# Nanobody edits against a Bacteroidota DUF6794 protein

The target was a DUF6794 domain-containing protein from Bacteroidota.

Target sequence, possibly a single domain: MKIILILSAFFIVGQCFAQDPVSDEQSFEERYARNIKKSRINGVYIPKNLDEAMMEVEALSTEEALAKFKSGEEEIVAKRLHFGLGRWIIYNWNLYEGSRFSHYLKELGINHPDDQAKFVIVSLHRKLNNLPLEIDQQISEFQKAREKERLDKIKVIKEEKRIRQNEVP

Starting nanobody, numbered sequentially along the chain: QVQLQESGGGLVQAGGSLRLSCAASGTITSFFSMGWYRQAPGKERELVAGIDRDGYTKYADSVKSRFTISRDNAKNTVYLQMNSLKPEDTAVYYCAAFSPRNLFGLYWGQGTQVTVSS

Structure prediction before any mutation:
């Protein structure tokens, strides 16, 4: 018998095994705690900070590829690479499940994996162009954008509830 | 060498549908991710839809619920089903693919014109 995963977990103990929210959350926290101590996950070196992350991406690239990346406009290259390099950064450094790199980024205040990947890409682009990284400004912009997204979702949910109630204005 | 060949573009009336295809050939047998970008005259190339190796998809807000990306790994082919087309969707559509062998680049197709008339 499958146990409903959310909110019912503390009242229901199933006879058949199924995931429940409390058990899954505890398992995630245990994996996270182990993962953030590791310098390698699945054979991949995990950078400990932004400087190491930028060095790793740079080292895996040719001089020609870096020159093309450097020459592009920051917003354009970041948007263009979102679904390539950005997705690869998330998977390669275990940002969804947790790693010492994701922990470092969360301690800075960057919590969303897409923002974590963008932070690496934008910071490397600025470094190669001899520009200030402006880390605090980047973090503030990520946090502001996520708060706006959260508020916008609340407005949509409230409007959908009003419509479903079949209210006639 | 990697070649991406788009097909399926053309002229269509507003509200119509098109299905784009992009076949990959060459020395890379699989890509970490593939997608569709578009560029209207005087505008920057923008992501329309992407799909990665695990099936994660992302869509531009302007095309959500109307466009669907899918892929056939056996054929190294990515598809874009475009429904409820609007004049604003008029652009050159480019297939793109990403491999870790080229971290900062995408492999690009030649592009296919999509024109939506009112």
């Amino acid at each position: 018998m499958k146990i409903i995963l959310i909110l019912s977990a503390f009242f229901i103990v199933g006879q058949c095994f199924a995931q429940d929210p409390v058990s899954d959350e505890q398992s995630f926290e245990e994996r996270y705690a182990r993962n953030i101590k590791k310098s390698r996950i699945n054979g991949v070196y995990i950078p400990k900070n932004l400087d190491e992350a930028m060095m790793e991406v740079e080292a895996l690239s040719t001089e020609e590829a870096l020159a093309k990346f450097k020459s592009g406009e920051e917003e354009i290259v970041a948007k263009r690479l979102h679904f390539g390099l950005g997705r690869w950064i998330i998977y390669n450094w275990n940002l969804y499940e947790g790693s010492r790199f994701s922990h470092y980024l969360k301690e800075l205040g960057i919590n969303h994996p897409d923002d974590q990947a963008k932070f690496v890409i934008v910071s490397l682009h600025r470094k190669l162009n001899n520009l200030p990284l402006e880390i605090d400004q980047q973090i503030s912009e990520f946090q502001k954008a996520r708060e706006k997204e959260r508020l916008d979702k609340i407005k949509v949910i409230k409007e959908e509830k009003r419509i479903r109630q079949n209210e006639v204005p | 060498q990697v070649q991406l060949q788009e097909s399926g573009g053309g002229l269509v009336q507003a509200g119509g549908s098109l299905r784009l295809s992009c076949a990959a050939s060459g020395t890379i047998t699989s890509f970490f991710s593939m997608g569709w970008y578009r560029q209207a005259p005087g505008k920057e190339r923008e992501l329309v839809a992407g799909i990665d190796r695990d099936g994660y998809t992302k869509y531009a807000d302007s095309v959500k619920s109307r466009f669907t990306i899918s892929r056939d790994n056996a054929k190294n082919t990515v598809y874009l089903q475009m429904n409820s087309l609007k004049p604003e969707d008029t652009a050159v559509y480019y297939c793109a693919a990403f491999s870790p062998r080229n971290l900062f680049g995408l492999y690009w197709g030649q592009g296919t014109q999509v024109t939506v008339s009112s």

All structures and changes in binding described here were computed, and none was measured.

## Y56Q

The first step edited Y56, a CDR2 residue whose ring lay against the target's F83 and R87. Y56Q was predicted to diminish binding relative to the template, the best design so far and at this point the starting nanobody. Glutamine only grazed target F83, R87 and Y96, and the binder's W108 lost contact with target R80. A flexible amide was probably a poor substitute for a flat ring.

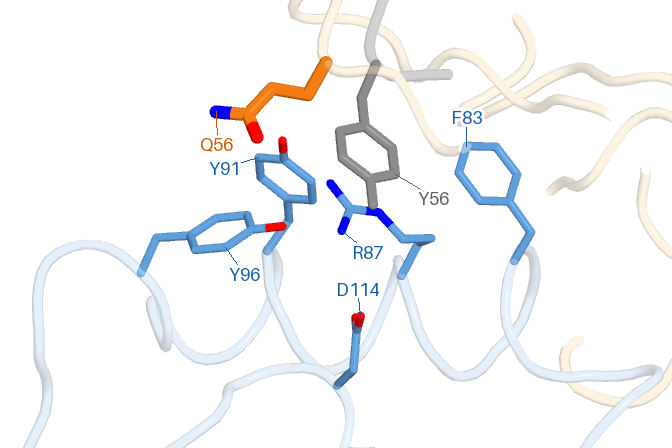
Y56Q near target F83, R87, Y91, Y96 and D114, with the old side chain gray, the new one orange and target residues blue. Dashes in these pictures mark polar contacts in a single prediction; the discussion ignores those that don't recur across predictions.

## S33T

In CDR1, S33 touched the target's F83 and hydrogen-bonded to its backbone. With threonine there, the modelled interface improved, and the edit entered the template. T33 kept both interactions and also reached target R87, suggesting that the added methyl filled space without displacing the hydroxyl. Elsewhere, binder K58 gained a salt bridge with target D114, while binder D52 lost its F83 contact and its hydrogen bond to target Y91.

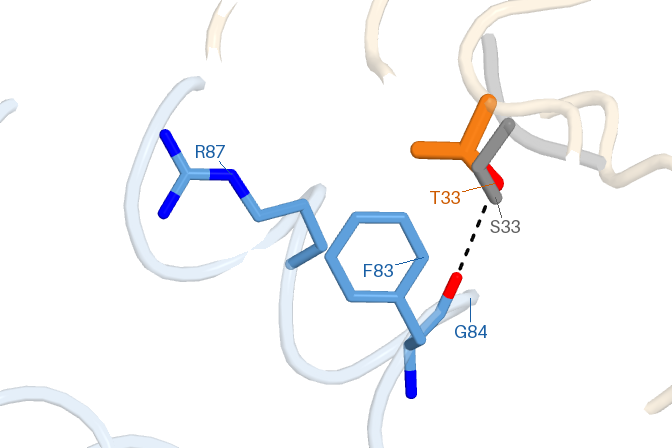
S33T with target F83, G84 and R87.

## F32Y

This edit added a hydroxyl to F32, the CDR1 ring resting on target R87, W88 and Y91. The modelled interface deteriorated, so phenylalanine stayed. Tyrosine touched the same three residues, leaving the result unexplained by the contacts.

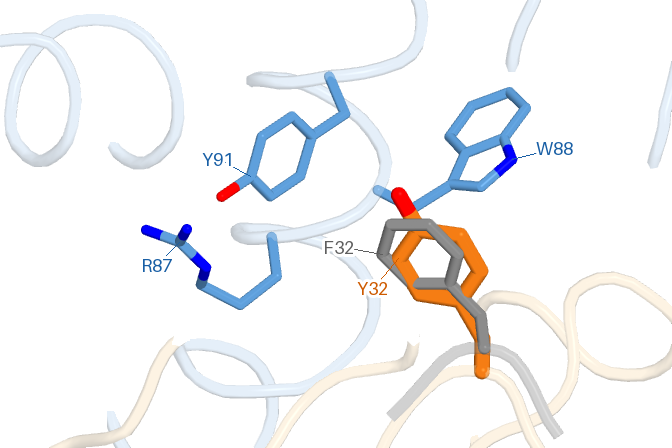
F32Y beside target R87, W88 and Y91.

## F98L

Leucine replaced F98 of CDR3, which sat against G84, L85 and W88 on a target helix. The edit was predicted to diminish binding sharply and was dropped. The complex could not be modelled with confidence, so leucine's contacts were unknown. A broad ring may have been needed to cover the surface left open by the target's glycine.

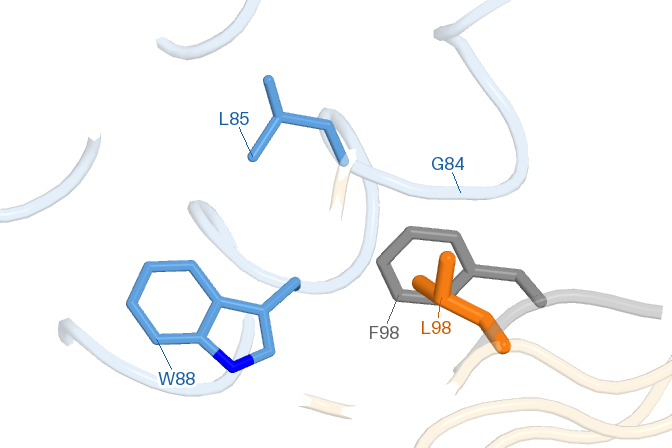
F98L with target G84, L85 and W88.

## G50H

G50 in CDR2, which had only marginal contact with target F83, became histidine. Predicted binding diminished, and glycine was retained. H50 met target F83 and R87, and binder L106 also reached F83. However, binder T33 lost its hydrogen bond to the F83 backbone and its R87 contact, and binder K58 left F83. The added ring appeared to disrupt its neighbours' interactions.

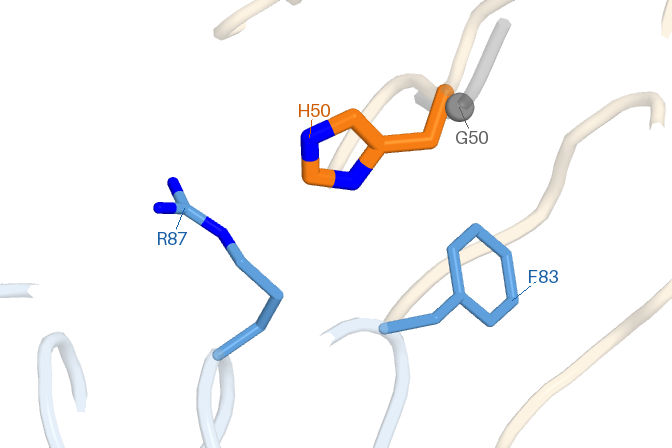
G50H next to target F83 and R87.

## I51Y

The next step put tyrosine in place of I51, a CDR2 residue that just brushed target F83. The modelled interface neither improved nor deteriorated appreciably, and the template stood. Y51 remained just as peripheral, which probably explained the tolerance. Binder D54 gained contact with target Y91, while the salt bridge from binder K58 to target D114 disappeared.

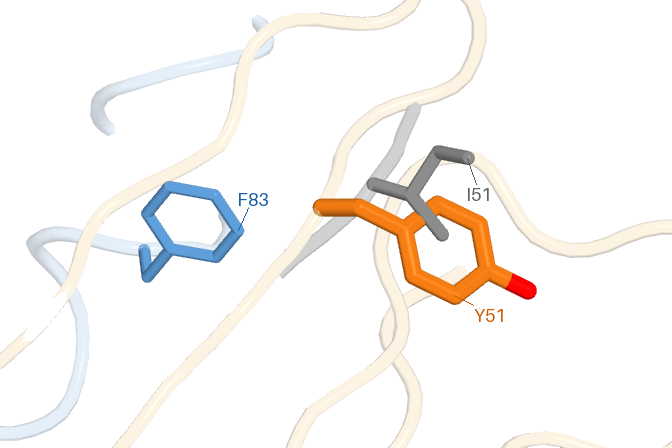
I51Y and target F83.

## F32N

F32, the binder's contact with target R87, W88 and Y91, was changed to asparagine. This was predicted to diminish binding and was not kept. The short, polar side chain retained only a faint contact with W88. Together with F32Y, the result suggested a preference for a large ring without polar groups.

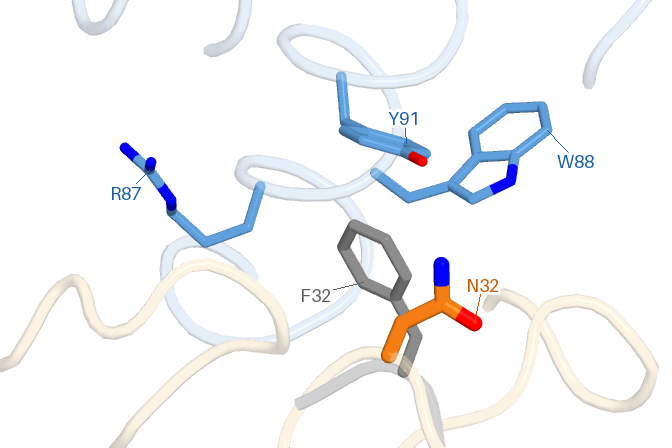
F32N beside target R87, W88 and Y91.

## Y56K

In the template, Y56 rested on target F83 and R87 and hydrogen-bonded to target Y96. Lysine in its place made the modelled interface deteriorate, and the edit was discarded. K56 hardly engaged any of the three. Like glutamine it lacked a flat face, and its positive charge may also have been unwelcome near R87.

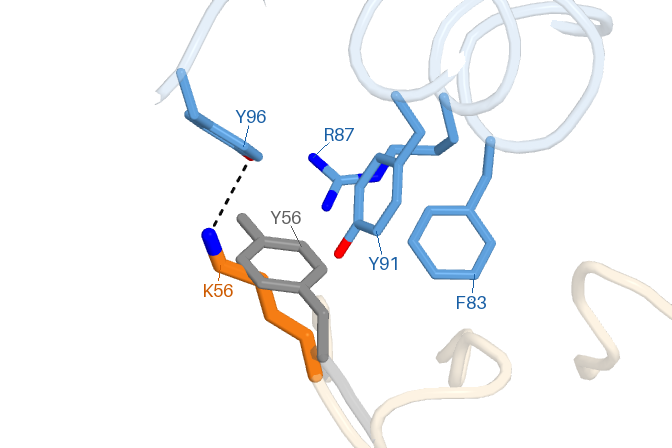
Y56K among target F83, R87, Y91 and Y96.

## D52K

This edit reversed the charge of D52, the CDR2 residue that formed a salt bridge with target R87. The modelled interface deteriorated severely, so aspartate remained. K52 made only glancing contacts with target F83 and Y91. Losing the ion pair was the likely cause, perhaps compounded by repulsion from the arginine.

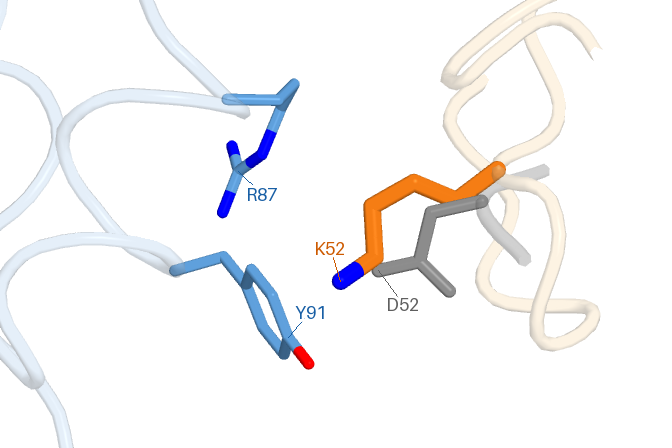
D52K with target R87 and Y91.

## D54N

D54 of CDR2, at the edge of contact with target Y91, was exchanged for asparagine. The edit was predicted to boost binding and joined S33T in the template. N54 settled against Y91, as did binder D52. A neutral amide is cheaper to shield from water than a carboxylate, which may have allowed the closer approach.

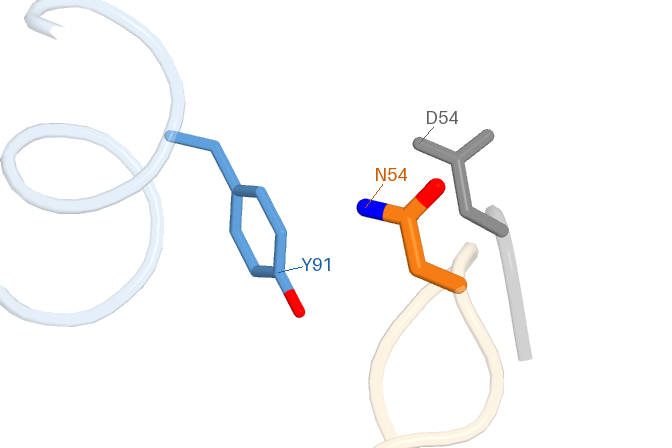
D54N beside target Y91.

## Y56I

Isoleucine was tried in place of Y56 and its contacts with target F83 and R87. Binding was predicted to diminish, and the template kept tyrosine. I56 only skimmed target F83, R87 and Y91. Hydrophobicity alone seemed insufficient, as the branched side chain lacked the ring's reach and flatness.

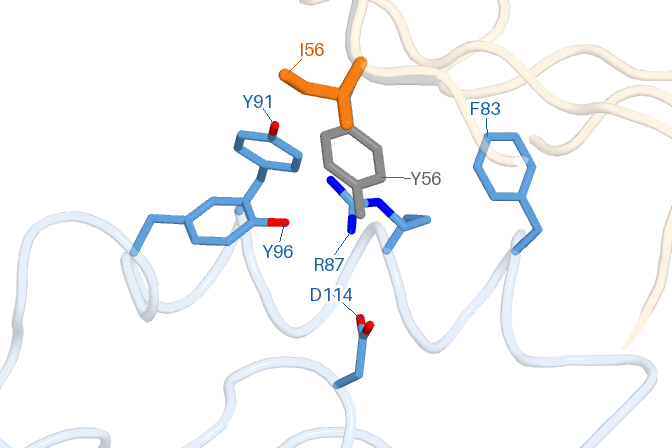
Y56I near target F83, R87, Y91, Y96 and D114.

## D52M

Methionine replaced D52, which now both paired with target R87 and touched target Y91. A large deterioration of the modelled interface followed, and the edit was set aside. M52 kept the Y91 contact but could not form the salt bridge. Because a neutral residue also fared far worse, the missing negative charge seemed to explain both edits here better than repulsion alone.

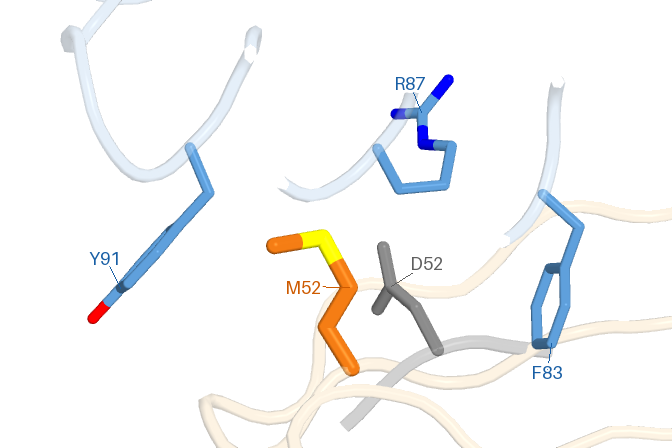
D52M with target F83, R87 and Y91.

## Y56H

Y56, still lying on target F83 and R87, was swapped for histidine. The modelled interface deteriorated, leaving the template unchanged. H56 instead touched target Y91 and hydrogen-bonded to it. That interaction apparently did not compensate for the smaller, more polar ring's loss of F83 and R87.

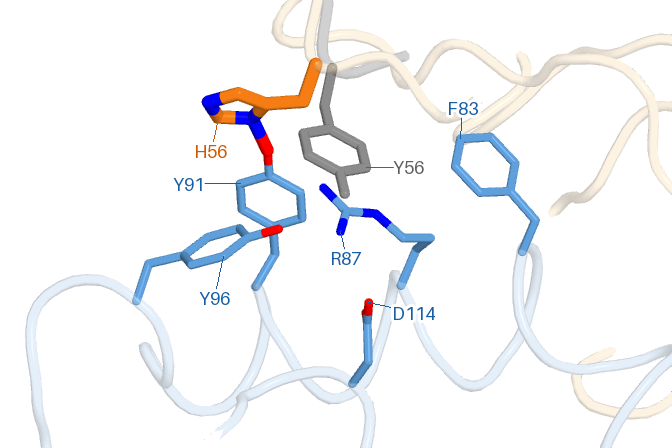
Y56H among target F83, R87, Y91, Y96 and D114.

## F104L

F104 of CDR3 occupied a largely hydrophobic pocket lined by target V57, S61, A65, L66, F69, L85 and L124. With leucine substituted, the modelled interface improved, and the edit was carried forward. L104 kept all those contacts except L85 and hydrogen-bonded to S61 through its own backbone. Binder N102 now touched target T62 and bonded to its backbone, and binder L103 formed a backbone-to-backbone hydrogen bond with target L60. The smaller side chain probably let CDR3 sit closer, outweighing the loss of target Y91 contacts by binder D52 and N54.

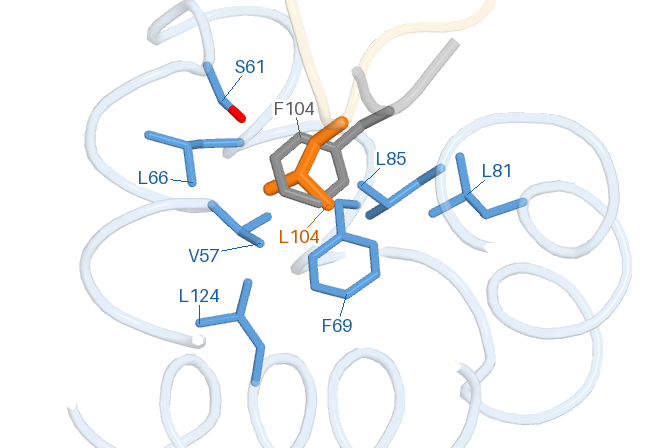
F104L amid target V57, S61, L66, F69, L81, L85 and L124.

## G105N

Asparagine was introduced at G105, a CDR3 residue that grazed target A65. Predicted binding was essentially unchanged, and the edit was not adopted. N105 made no closer contact, suggesting that this position contributed little directly. A further hydrogen bond from binder N102 to target T62 brought no evident benefit.

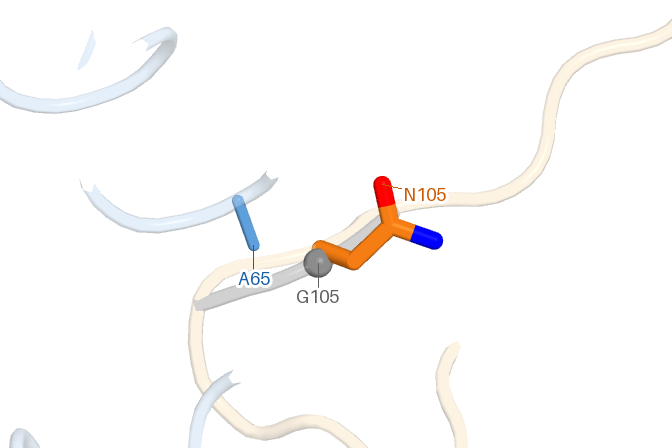
G105N next to target A65.

## Y56F

This step removed the hydroxyl from Y56, whose ring contacted target F83 and R87. The modelled interface held steady, and tyrosine stayed in the template. F56 preserved both contacts. Since glutamine, lysine, isoleucine and histidine had all diminished predicted binding, the six-membered aromatic ring appeared to be the important feature.

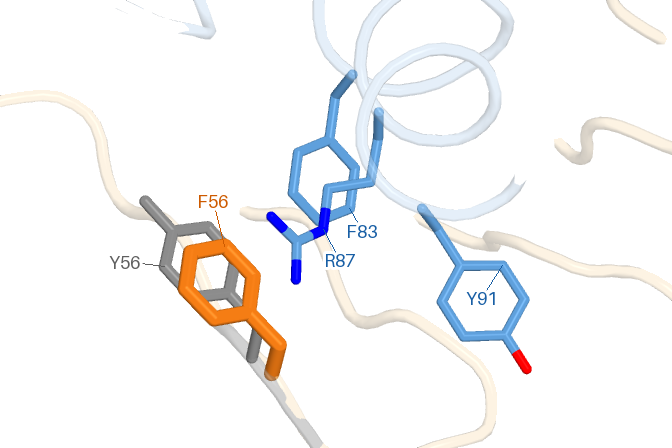
Y56F with target F83, R87 and Y91.

## M34Y

M34 in CDR1, which scarcely reached target F83, became tyrosine. The edit made little difference to predicted binding and was not kept. Y34 was equally remote, although binder K58 lost contact with target H82. This position usually faces a nanobody's core, which may explain its small effect on the interface.

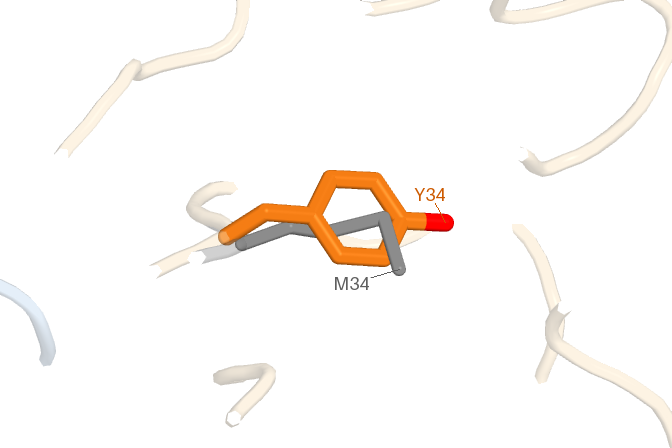
M34Y, with no target residue close enough to be drawn.

## G50F

Phenylalanine replaced G50, which lay on the fringe of target F83. The edit was predicted to diminish binding, and glycine remained. F50 contacted target H82, F83 and R87, while binder Y37 reached F83 and binder D52 and N54 regained target Y91. However, Y37 lost its hydrogen bond to the target's R80 backbone, binder Y56 left F83, and binder K58 left H82. As with histidine, the extra bulk seemed to come at the expense of established interactions.

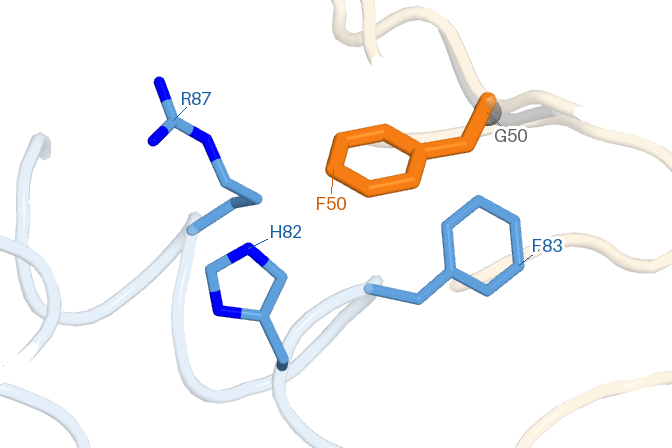
G50F against target H82, F83 and R87.

## The resulting design

The best design combined S33T, D54N and F104L. Its interface was modelled with confidence and was greatly improved over the starting one.

Final sequence: QVQLQESGGGLVQAGGSLRLSCAASGTITSFFTMGWYRQAPGKERELVAGIDRNGYTKYADSVKSRFTISRDNAKNTVYLQMNSLKPEDTAVYYCAAFSPRNLLGLYWGQGTQVTVSS

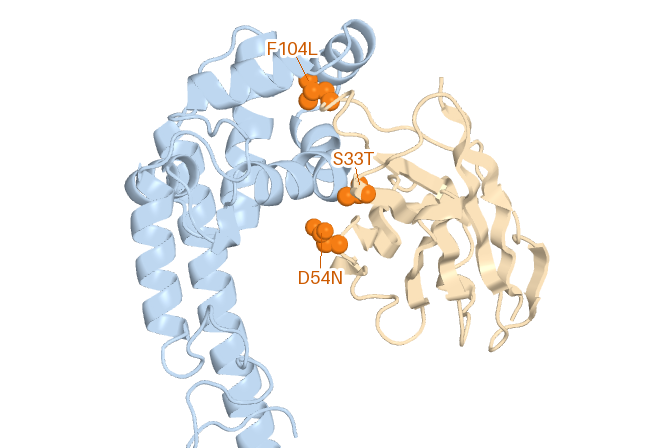
The whole final complex, with the target pale blue, the binder pale orange and side chains that differ from the start as orange spheres.

## What the predictions favored

Much of the modelled interface centred on the target's helical F83, R87, W88 and Y91. The predictions favored aspartate at binder position 52 to pair with R87, and phenylalanine at 98 against G84, L85 and W88. Edits at these positions were the most damaging. They also favored phenylalanine at 32, tyrosine or phenylalanine at 56, and threonine at 33, which combined packing with a hydrogen bond to the F83 backbone. Neutral asparagine was preferred to aspartate at 54, although its Y91 contact did not persist in the final model.

In the target's pocket around V57, L66, F69 and L124, leucine was favored over phenylalanine at binder position 104, accompanied by hydrogen bonds from CDR3 to target L60, S61 and T62. Binder Y37, L47, K58, P100, N102, L103 and W108 also made contacts, but were never edited.

The predictions argued against removing the negative charge at binder position 52, giving up the six-membered rings at 32, 56 or 98, and adding a hydroxyl at 32. They also favored leaving glycine at 50, where both rings tried made new contacts yet worsened the modelled interface. The edits at 34, 51 and 105 offered no predicted gain.